Nanobody variants against a DUF3052 domain-containing protein

Target, a DUF3052 domain-containing protein from Bacteroidota: MDNILKKLRYGEQERIAVLNAPEDFHDRITGLLPDVQIDTEVNARYLYEFMIAFTPGSADVEKLGPACIQNLSDDGKLWLAYPKGSSRRYKTDINRDRGWETVEETGFRRVSQVAIDDDWSALRFRNTKHIKSAKQNN

Starting nanobody, numbered sequentially along the chain: QLQLVESGGGLVQAGGSMRLSCAASGSVTFISSGWHRQAPGKQRELVAAIVSKYTYYDDSVKGRFTISRDNTKNTVYLQMNSLKVEDTAVYYCARLADVDAKWQLYWGQGTQVTVSS

Modelled complex:
């Protein structure tokens, strides 16, 4: 049984951010987490331990990357979802390997990728201070 | 403790300009800096943020507001042009700092901006 919450490393947070999500993903998460507060906009006073933002293209990465980081907790889980190359519904100028400079130049690194559905994958970004083997990344 | 001191608010006519400043008392590394605003009866909302060289703007202020930073003065700015009555709010500087290997979000005291028609 594939559990999207396990894939995204959800850790029982009582409040999470789910930004710019397709309606079916938002409904899926709401159904799985009925007792969790799910913010579709960043709450200014909260530091999130779990954030996922849907970035269909590089312009969305440039917009949502800084917005997420402003309210991310230390070592909070930051996921940026992007359209798969195999998606028939979305065209994009980004992929697993390209388009993440806005986030990575701020001191974050891609550390994992998961498939969300037929159209979307997500990359997890982690601050390099928490990565012991960062020297092996290119 | 690290403190943020805001300045530059006040009353301005619609179409006017204003610059807000947020100086930090102390030498720390900031992960990000941002400006939020809270209008009466509304929730505090992110208006602009700067992380490294990258900036974010809420759609309601894009093209009118510019966030910038002067690292030599440990200060972040919000230049507000073409001000509208709906920009009336208390503006808060919020800066995310790495203090003793832990991220902490620091807030300024708030600065009132009032735009009259």
């Amino acid at each position: 049984m594939d559990n999207i919450l396990k894939k995204l490393r959800y850790g029982e947070q009582e409040r999470i951010a789910v930004l710019n999500a397709p309606e079916d993903f938002h409904d899926r998460i709401t159904g799985l987490l009925p007792d969790v507060q799910i913010d579709t906009e960043v709450n200014a006073r909260y530091l999130y331990e779990f954030m996922i933002a849907f970035t269909p293209g590089s312009a969305d990465v440039e917009k949502l990357g800084p917005a997420c980081i402003q309210n991310l907790s230390d070592d909070g889980k930051l996921w940026l979802a992007y359209p798969k190359g195999s998606s028939r519904r979305y065209k994009t100028d980004i992929n697993r390997d390209r388009g993440w400079e806005t986030v990575e130049e701020t001191g974050f690194r891609r550390v994992s990728q998961v498939a969300i559905d037929d159209d979307w994958s997500a990359l997890r970004f982690r601050n390099t201070k928490h990565i012991k083997s960062a020297k092996q990344n290119n | 403790q690290l403190q943020l001191v805001e300045s530059g608010g006040g009353l301005v006519q619609a179409g006017g300009s204003m610059r807000l400043s947020c100086a930090a008392s102390g030498s720390v590394t900031f992960i990000s800096s941002g400006w939020h605003r809270q209008a009466p009866g509304k929730q505090r909302e992110l208006v602009a943020a700067i992380v490294s060289k990258y900036t974010y703007y809420d759609d309601s202020v894009k093209g009118r507001f510019t966030i910038s930073r002067d690292n030599t003065k440990n200060t972040v700015y919000l230049q507000m042009n073409s001000l509208k009555v709906e920009d009336t709010a208390v503006y808060y500087c919020a800066r995310l700092a790495d203090v003793d290997a832990k991220w902490q979000l620091y807030w300024g005291q708030g600065t009132q901006v009032t735009v009259s028609s």

All structures and binding outcomes here are predictions from modeled complexes, and none was measured.

Trial 1. W103H replaced a tryptophan in the nanobody's CDR3 that lay against target Leu72, Ser73, Asp74, Phe108 and Asn127. The variant was a poorer predicted binder, so the start remained the working design. No reliable pose emerged, but histidine's smaller, more polar ring probably could not cover the same patch.

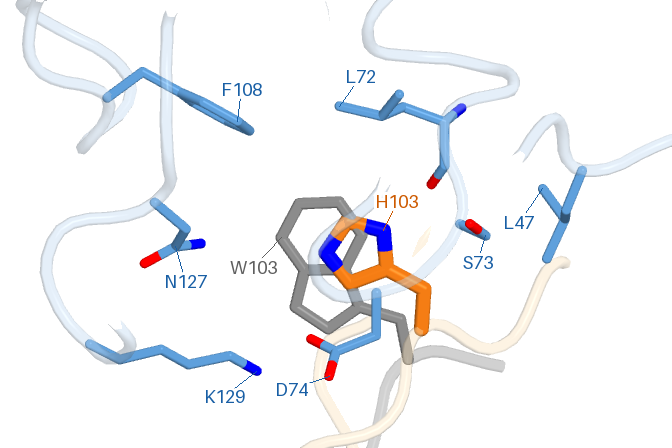
W103H near target Leu72, Asp74 and Phe108, with the old side chain gray, the new one orange and target residues blue. In every panel, a dashed line is a polar contact in that particular model; some don't hold up in repeat predictions, and the text doesn't count them.

Trial 2. L96G removed the CDR3 side chain that rested on target Leu47. This was predicted to be harmful. The complex could not be modeled with confidence, though glycine would presumably forfeit a hydrophobic contact and loosen the loop.

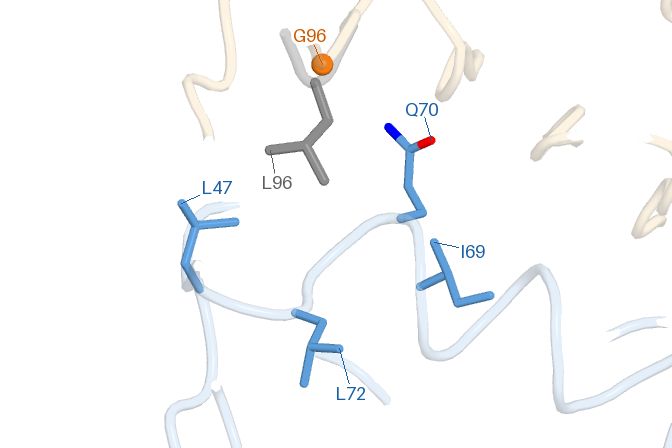
L96G laid onto the earlier design's pose, near target Leu47, Gln70 and Leu72.

Trial 3. Y54L and L105Y were made together. In CDR2, Tyr54 had touched target Thr102 and Glu105, hydrogen bonding to the latter, while Leu105 in CDR3 had met target Leu47. The pair scored below the working design and gave no dependable pose. A lost hydrogen bond or crowding near target Leu47 could have been responsible, but neither edit was tested alone.

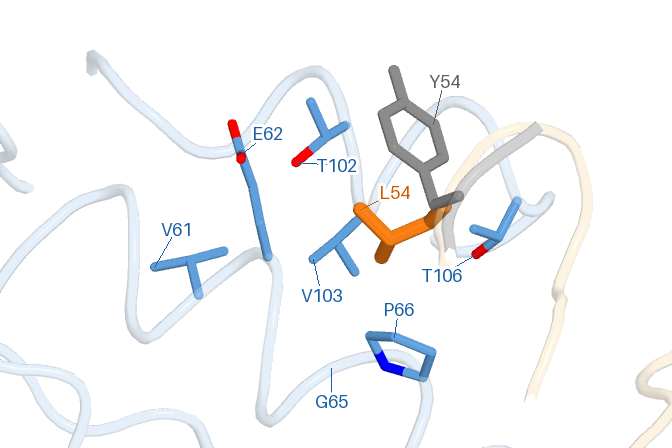
Y54L with target Pro66, Thr102 and Thr106.

Trial 4. L96Y put an aromatic ring in place of the CDR3 leucine contacting target Leu47. The edit was predicted to be damaging, and the binding geometry was uncertain. Since both glycine and tyrosine fell short, this spot may suit a medium-sized aliphatic side chain.

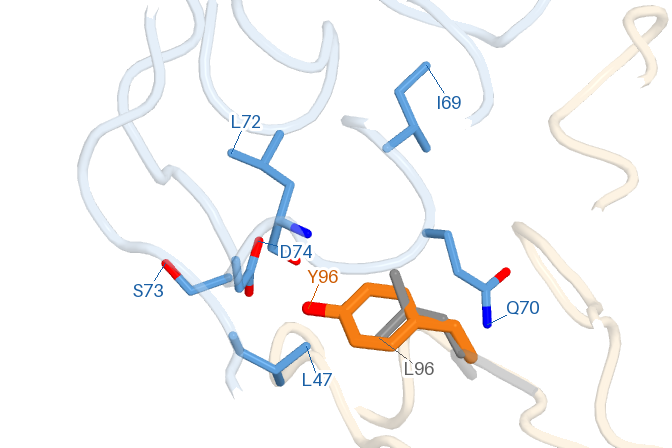
L96Y superimposed on the earlier design's pose, beside target Leu47, Gln70 and Leu72.

Trial 5. S52K lengthened a CDR2 serine that sat against target Thr106. It was predicted to be advantageous, and the variant became the working design. Lys52 touched the same threonine, so the contacts alone did not explain the gain. Its longer chain may have covered that residue better, or its charge may have complemented nearby target Glu105, although no salt bridge was seen.

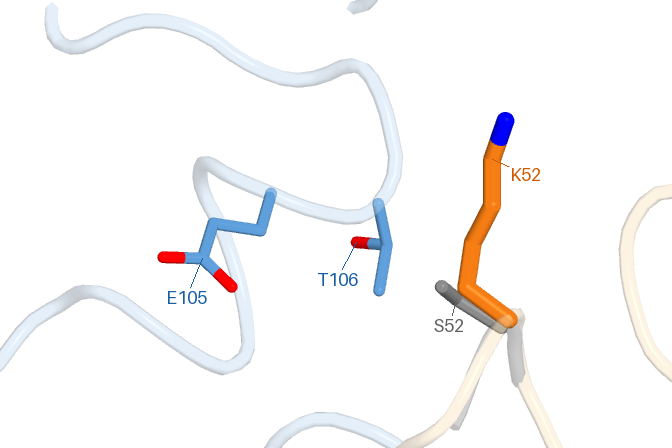
S52K beside target Glu105 and Thr106.

Trial 6. W103A, made with Lys52 now in place, left only a methyl group where the CDR3 indole had spanned target Leu72 to Asp74, Phe108 and Asn127. The result was a much poorer predicted binder with no trustworthy pose. The likely cause was the loss of a broad packing surface.

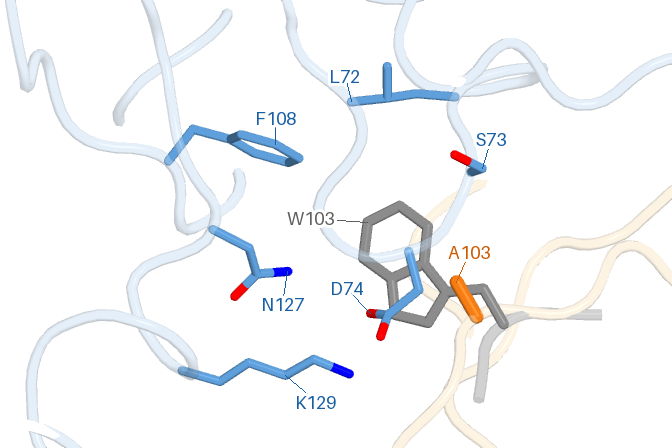
W103A facing target Leu72, Asp74, Phe108 and Asn127.

Trial 7. K53A removed the CDR2 lysine that formed a salt bridge with target Glu105, and L105F enlarged a CDR3 leucine touching target Leu47. Together they were predicted to be very harmful. The new contacts could not be established. Alanine cannot keep the charge pair and phenylalanine may have fitted poorly, but their shares of the loss were unknown.

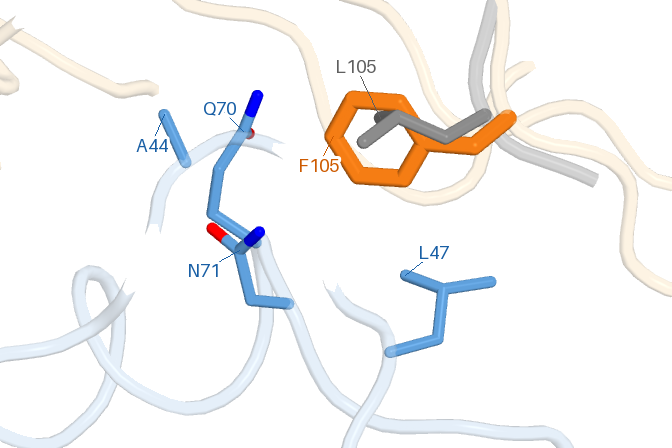
L105F placed on the earlier design's pose, near target Ala44, Leu47 and Asn71.

Trial 8. K52I exchanged the CDR2 lysine lying on target Thr106 for a branched hydrophobic residue. It scored far below the working design and could not be placed reliably. Lysine had now outperformed both serine and isoleucine, which suggested that charge or flexible reach mattered more than added nonpolar bulk.

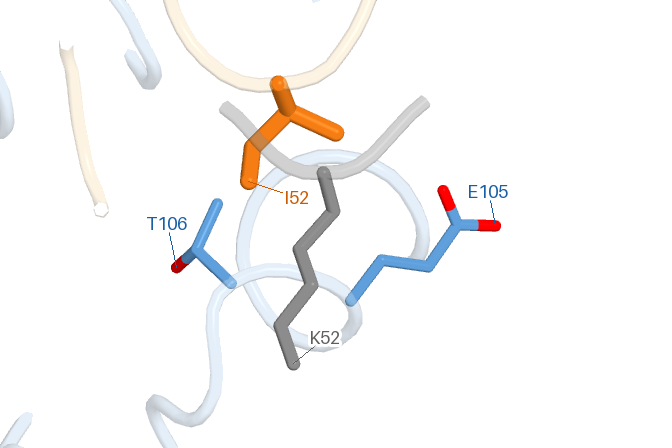
K52I next to target Glu105 and Thr106.

Trial 9. D98I and W103A altered two CDR3 residues: Asp98 had paired with target Lys129, and Trp103 had covered the patch around target Leu72 and Phe108. The combination was predicted to be severely damaging and yielded no convincing complex. W103A had already caused a large drop alone, so this trial said little about the salt bridge.

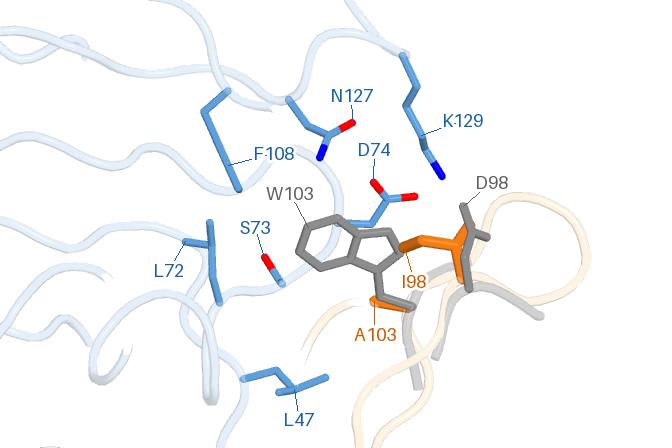
D98I and W103A overlaid on the earlier design's pose, with target Leu72, Phe108 and Lys129.

Trial 10. W103S substituted a small polar residue for the CDR3 tryptophan on target Leu72 to Asp74, Phe108 and Asn127. This made a far poorer predicted binder, whose pose was unresolved. With histidine, alanine and serine all worse, the simplest reading was that the patch called for a large aromatic face.

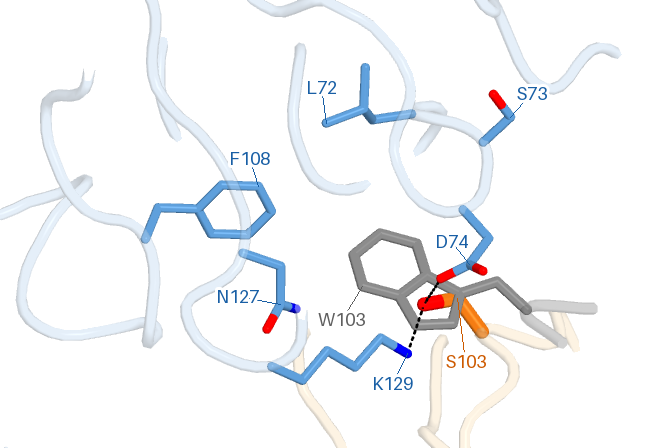
W103S opposite target Leu72, Ser73, Asp74 and Phe108.

Trial 11. A94N introduced an amide side chain at the base of CDR3, where Ala94 had made a backbone hydrogen bond with target Gln70. The edit was predicted to be highly damaging, and no firm pose was found. A backbone bond still depends on close approach, which the larger asparagine may have obstructed.

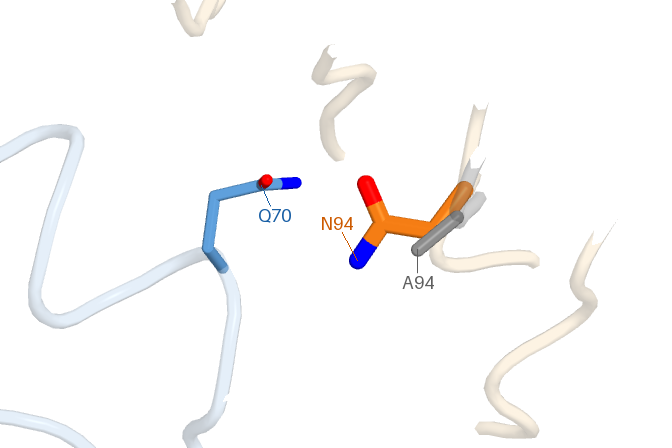
A94N beside target Gln70.

Trial 12. Y54I and T55L changed adjacent CDR2 residues. Tyr54 had contacted target Thr102 and Glu105, with a hydrogen bond to the glutamate, whereas Thr55 had only grazed target Glu62 and Pro66. The pair scored above the working design, and both edits were carried forward with Lys52. Ile54 lost the hydrogen bond but lay against target Thr102, Glu105 and now Thr106, while Leu55 made no consistent contact. Binder Tyr56 gained target Pro66, and binder His36 and Arg44 lost touch with target Ala44. CDR2 may have settled more snugly on the target's helices, though an indirect contribution from Leu55 could not be excluded.

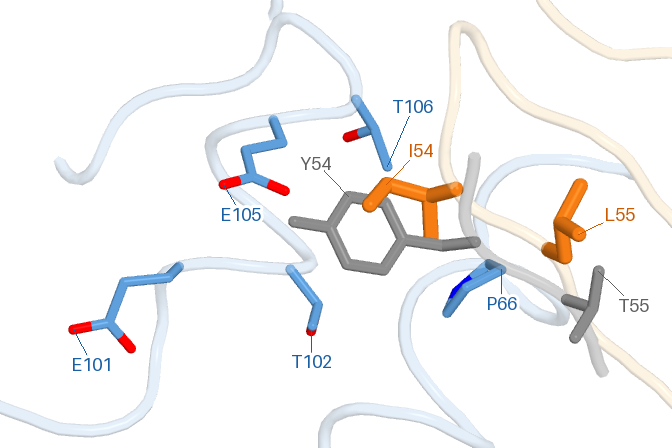
Y54I and T55L with target Pro66, Thr102, Glu105 and Thr106.

Trial 13. Y56M replaced the CDR2 ring resting on target Lys63 and Pro66 with a flexible chain. It was predicted to be strongly harmful. Met56 touched target Pro66 and Ala67, and binder Val51 picked up target Gln70. However, binder Ser32 lost its hydrogen bond to target Gln70, binder Leu46 left target Ala67, and binder Asp59 lost its salt bridge to target Lys63. The tyrosine probably helped hold the wider interface in register.

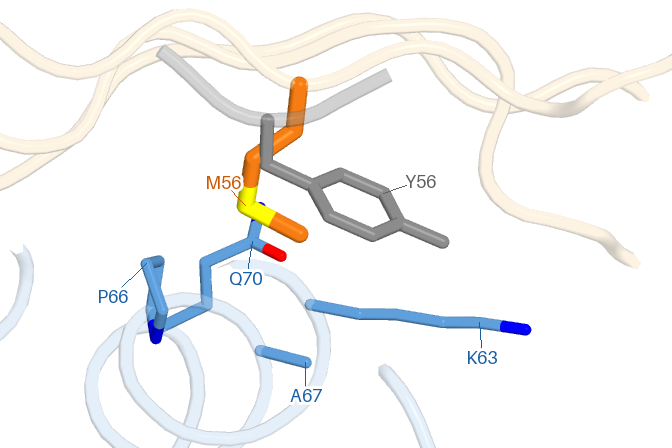
Y56M among target Lys63, Pro66, Ala67 and Gln70.

Trial 14. I54T and Y56W were combined in CDR2, where Ile54 had met target Thr102, Glu105 and Thr106, and Tyr56 had met target Lys63 and Pro66. The variant scored well below the working design. Thr54 touched target Pro66 and Thr106, while Trp56 hydrogen bonded to the backbone of target Lys63 and leaned on Pro66 and Ala67. Binder Val51 came away from target Pro66 and Ile69, and binder Ser32 no longer packed against target Gln70. The new hydrogen bond apparently did not offset the disturbed packing, which either edit could have caused.

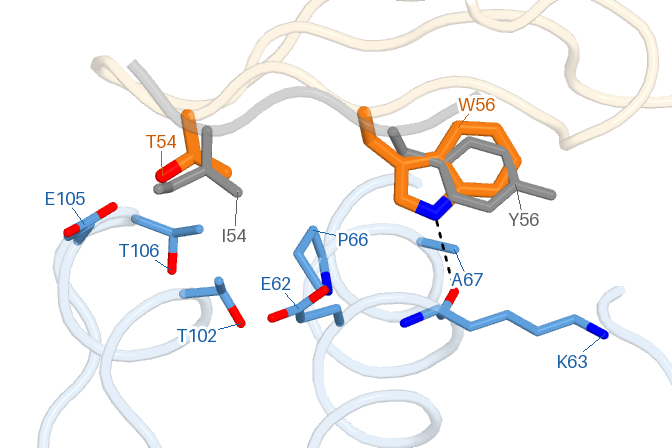
I54T and Y56W with target Lys63, Pro66, Ala67 and Thr106.

Trial 15. I54Y restored tyrosine at the CDR2 position touching target Thr102, Glu105 and Thr106, and A101E added a charge where CDR3 had only brushed target Asp74 and Lys129. This was a much poorer predicted binder, with no well-defined pose. The reversion may have undone useful packing, or the glutamate may have been repelled by target Asp74; the trial did not separate the two.

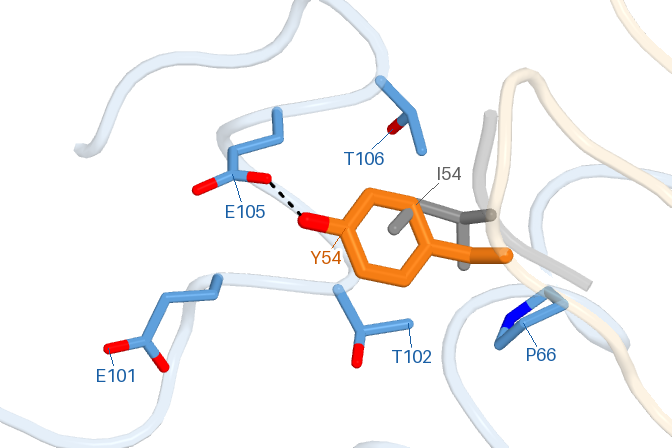
I54Y near target Thr102, Glu105 and Thr106.

Trial 16. A49R enlarged a CDR2 alanine in marginal contact with target Gln70, while I54V shortened the isoleucine on target Thr102, Glu105 and Thr106. The two were predicted to be very damaging, and their contacts remained uncertain. Arginine might have been too large for the space, although reduced packing by valine could also have contributed.

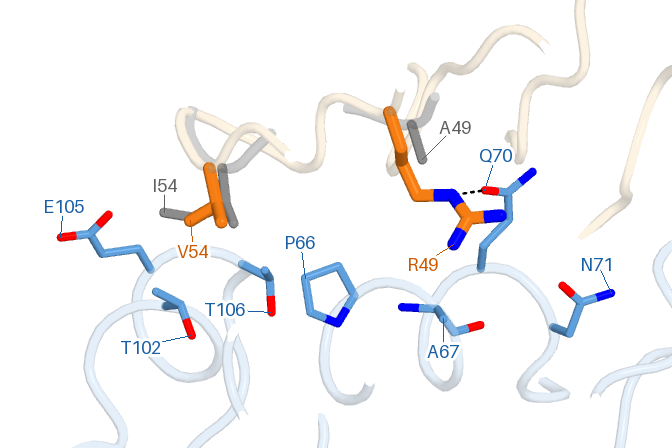
A49R and I54V with target Gln70, Thr102, Glu105 and Thr106.

Trial 17. S32T and G34K both fell in CDR1. Ser32 had packed against and hydrogen bonded to target Gln70, which Gly34 had scarcely reached. The variant scored far below the working design and lacked a credible pose. Both edits added volume, so crowding around that glutamine was a plausible cause.

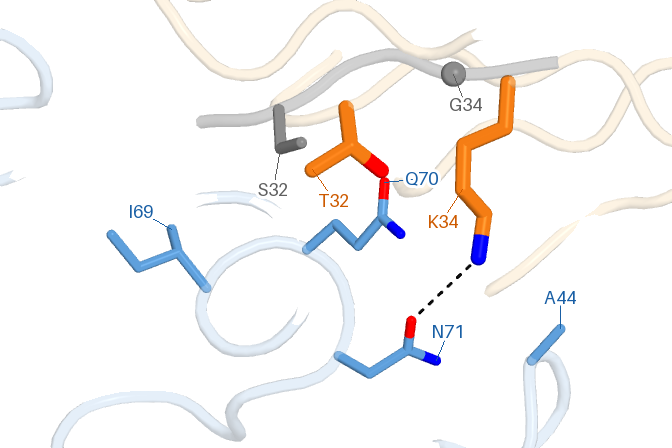
S32T and G34K around target Ile69, Gln70 and Asn71.

Trial 18. D98T and K102R edited CDR3, where Asp98 had formed a salt bridge with target Lys129 and Lys102 had lightly touched target Asp74. The pair was predicted to be very harmful, leaving the working design unchanged. No secure pose was obtained. Losing the salt bridge seemed the likelier cause, since arginine preserves lysine's charge, but neither edit was isolated.

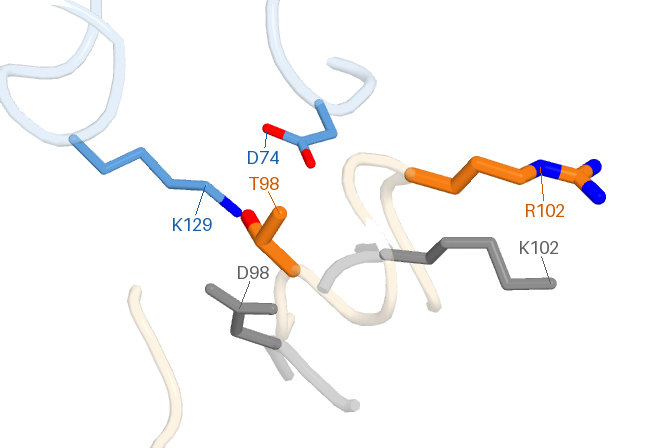
D98T and K102R mapped onto the earlier design's pose, with target Asp74 and Lys129.

The best design overall came from trial 12 and carried S52K, Y54I and T55L. It was a far better predicted binder than the start, and its interface was modeled with moderate confidence.

Final sequence: QLQLVESGGGLVQAGGSMRLSCAASGSVTFISSGWHRQAPGKQRELVAAIVKKILYYDDSVKGRFTISRDNTKNTVYLQMNSLKVEDTAVYYCARLADVDAKWQLYWGQGTQVTVSS

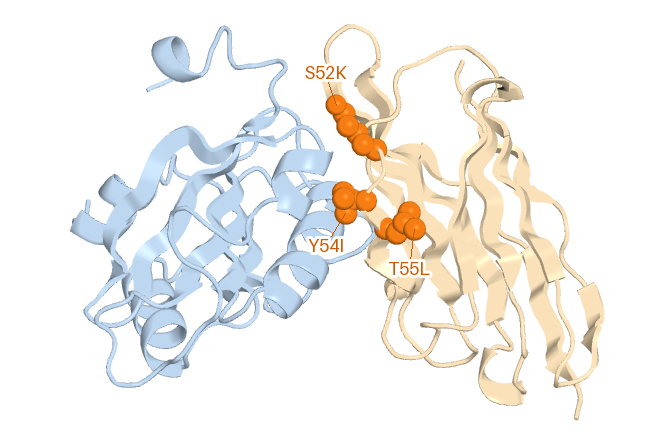
The whole final complex, with the target pale blue, the binder pale orange and side chains that differ from the start as orange spheres.

Against this target, the predictions favored a large aromatic residue at binder position 103, where tryptophan covered target Leu72 to Asp74, Phe108 and Asn127. They also favored a medium aliphatic residue at binder position 96, against target Leu47, and a small one at position 94, beside target Gln70. Support for leucine at binder position 105 was weaker, because its aromatic replacements appeared only in paired edits.

In CDR2, the preferred arrangement was lysine at 52, on target Thr106 and Gly107 in the final model, and tyrosine at 56, on target Lys63 and Pro66. Isoleucine at 54 and leucine at 55 were favored as a pair, with only the isoleucine steadily touching the target's Thr102 to Thr106 helix. The best design also kept binder Val51 on target Pro66, Ile69 and Thr106, and salt bridges from binder Asp59 and Asp98 to target Lys63 and Lys129, respectively, though none of these was tested alone.

The predictions argued against shrinking binder Trp103, making Leu96 tiny or aromatic, trading Lys52 for isoleucine or Tyr56 for methionine, and adding bulk around target Gln70.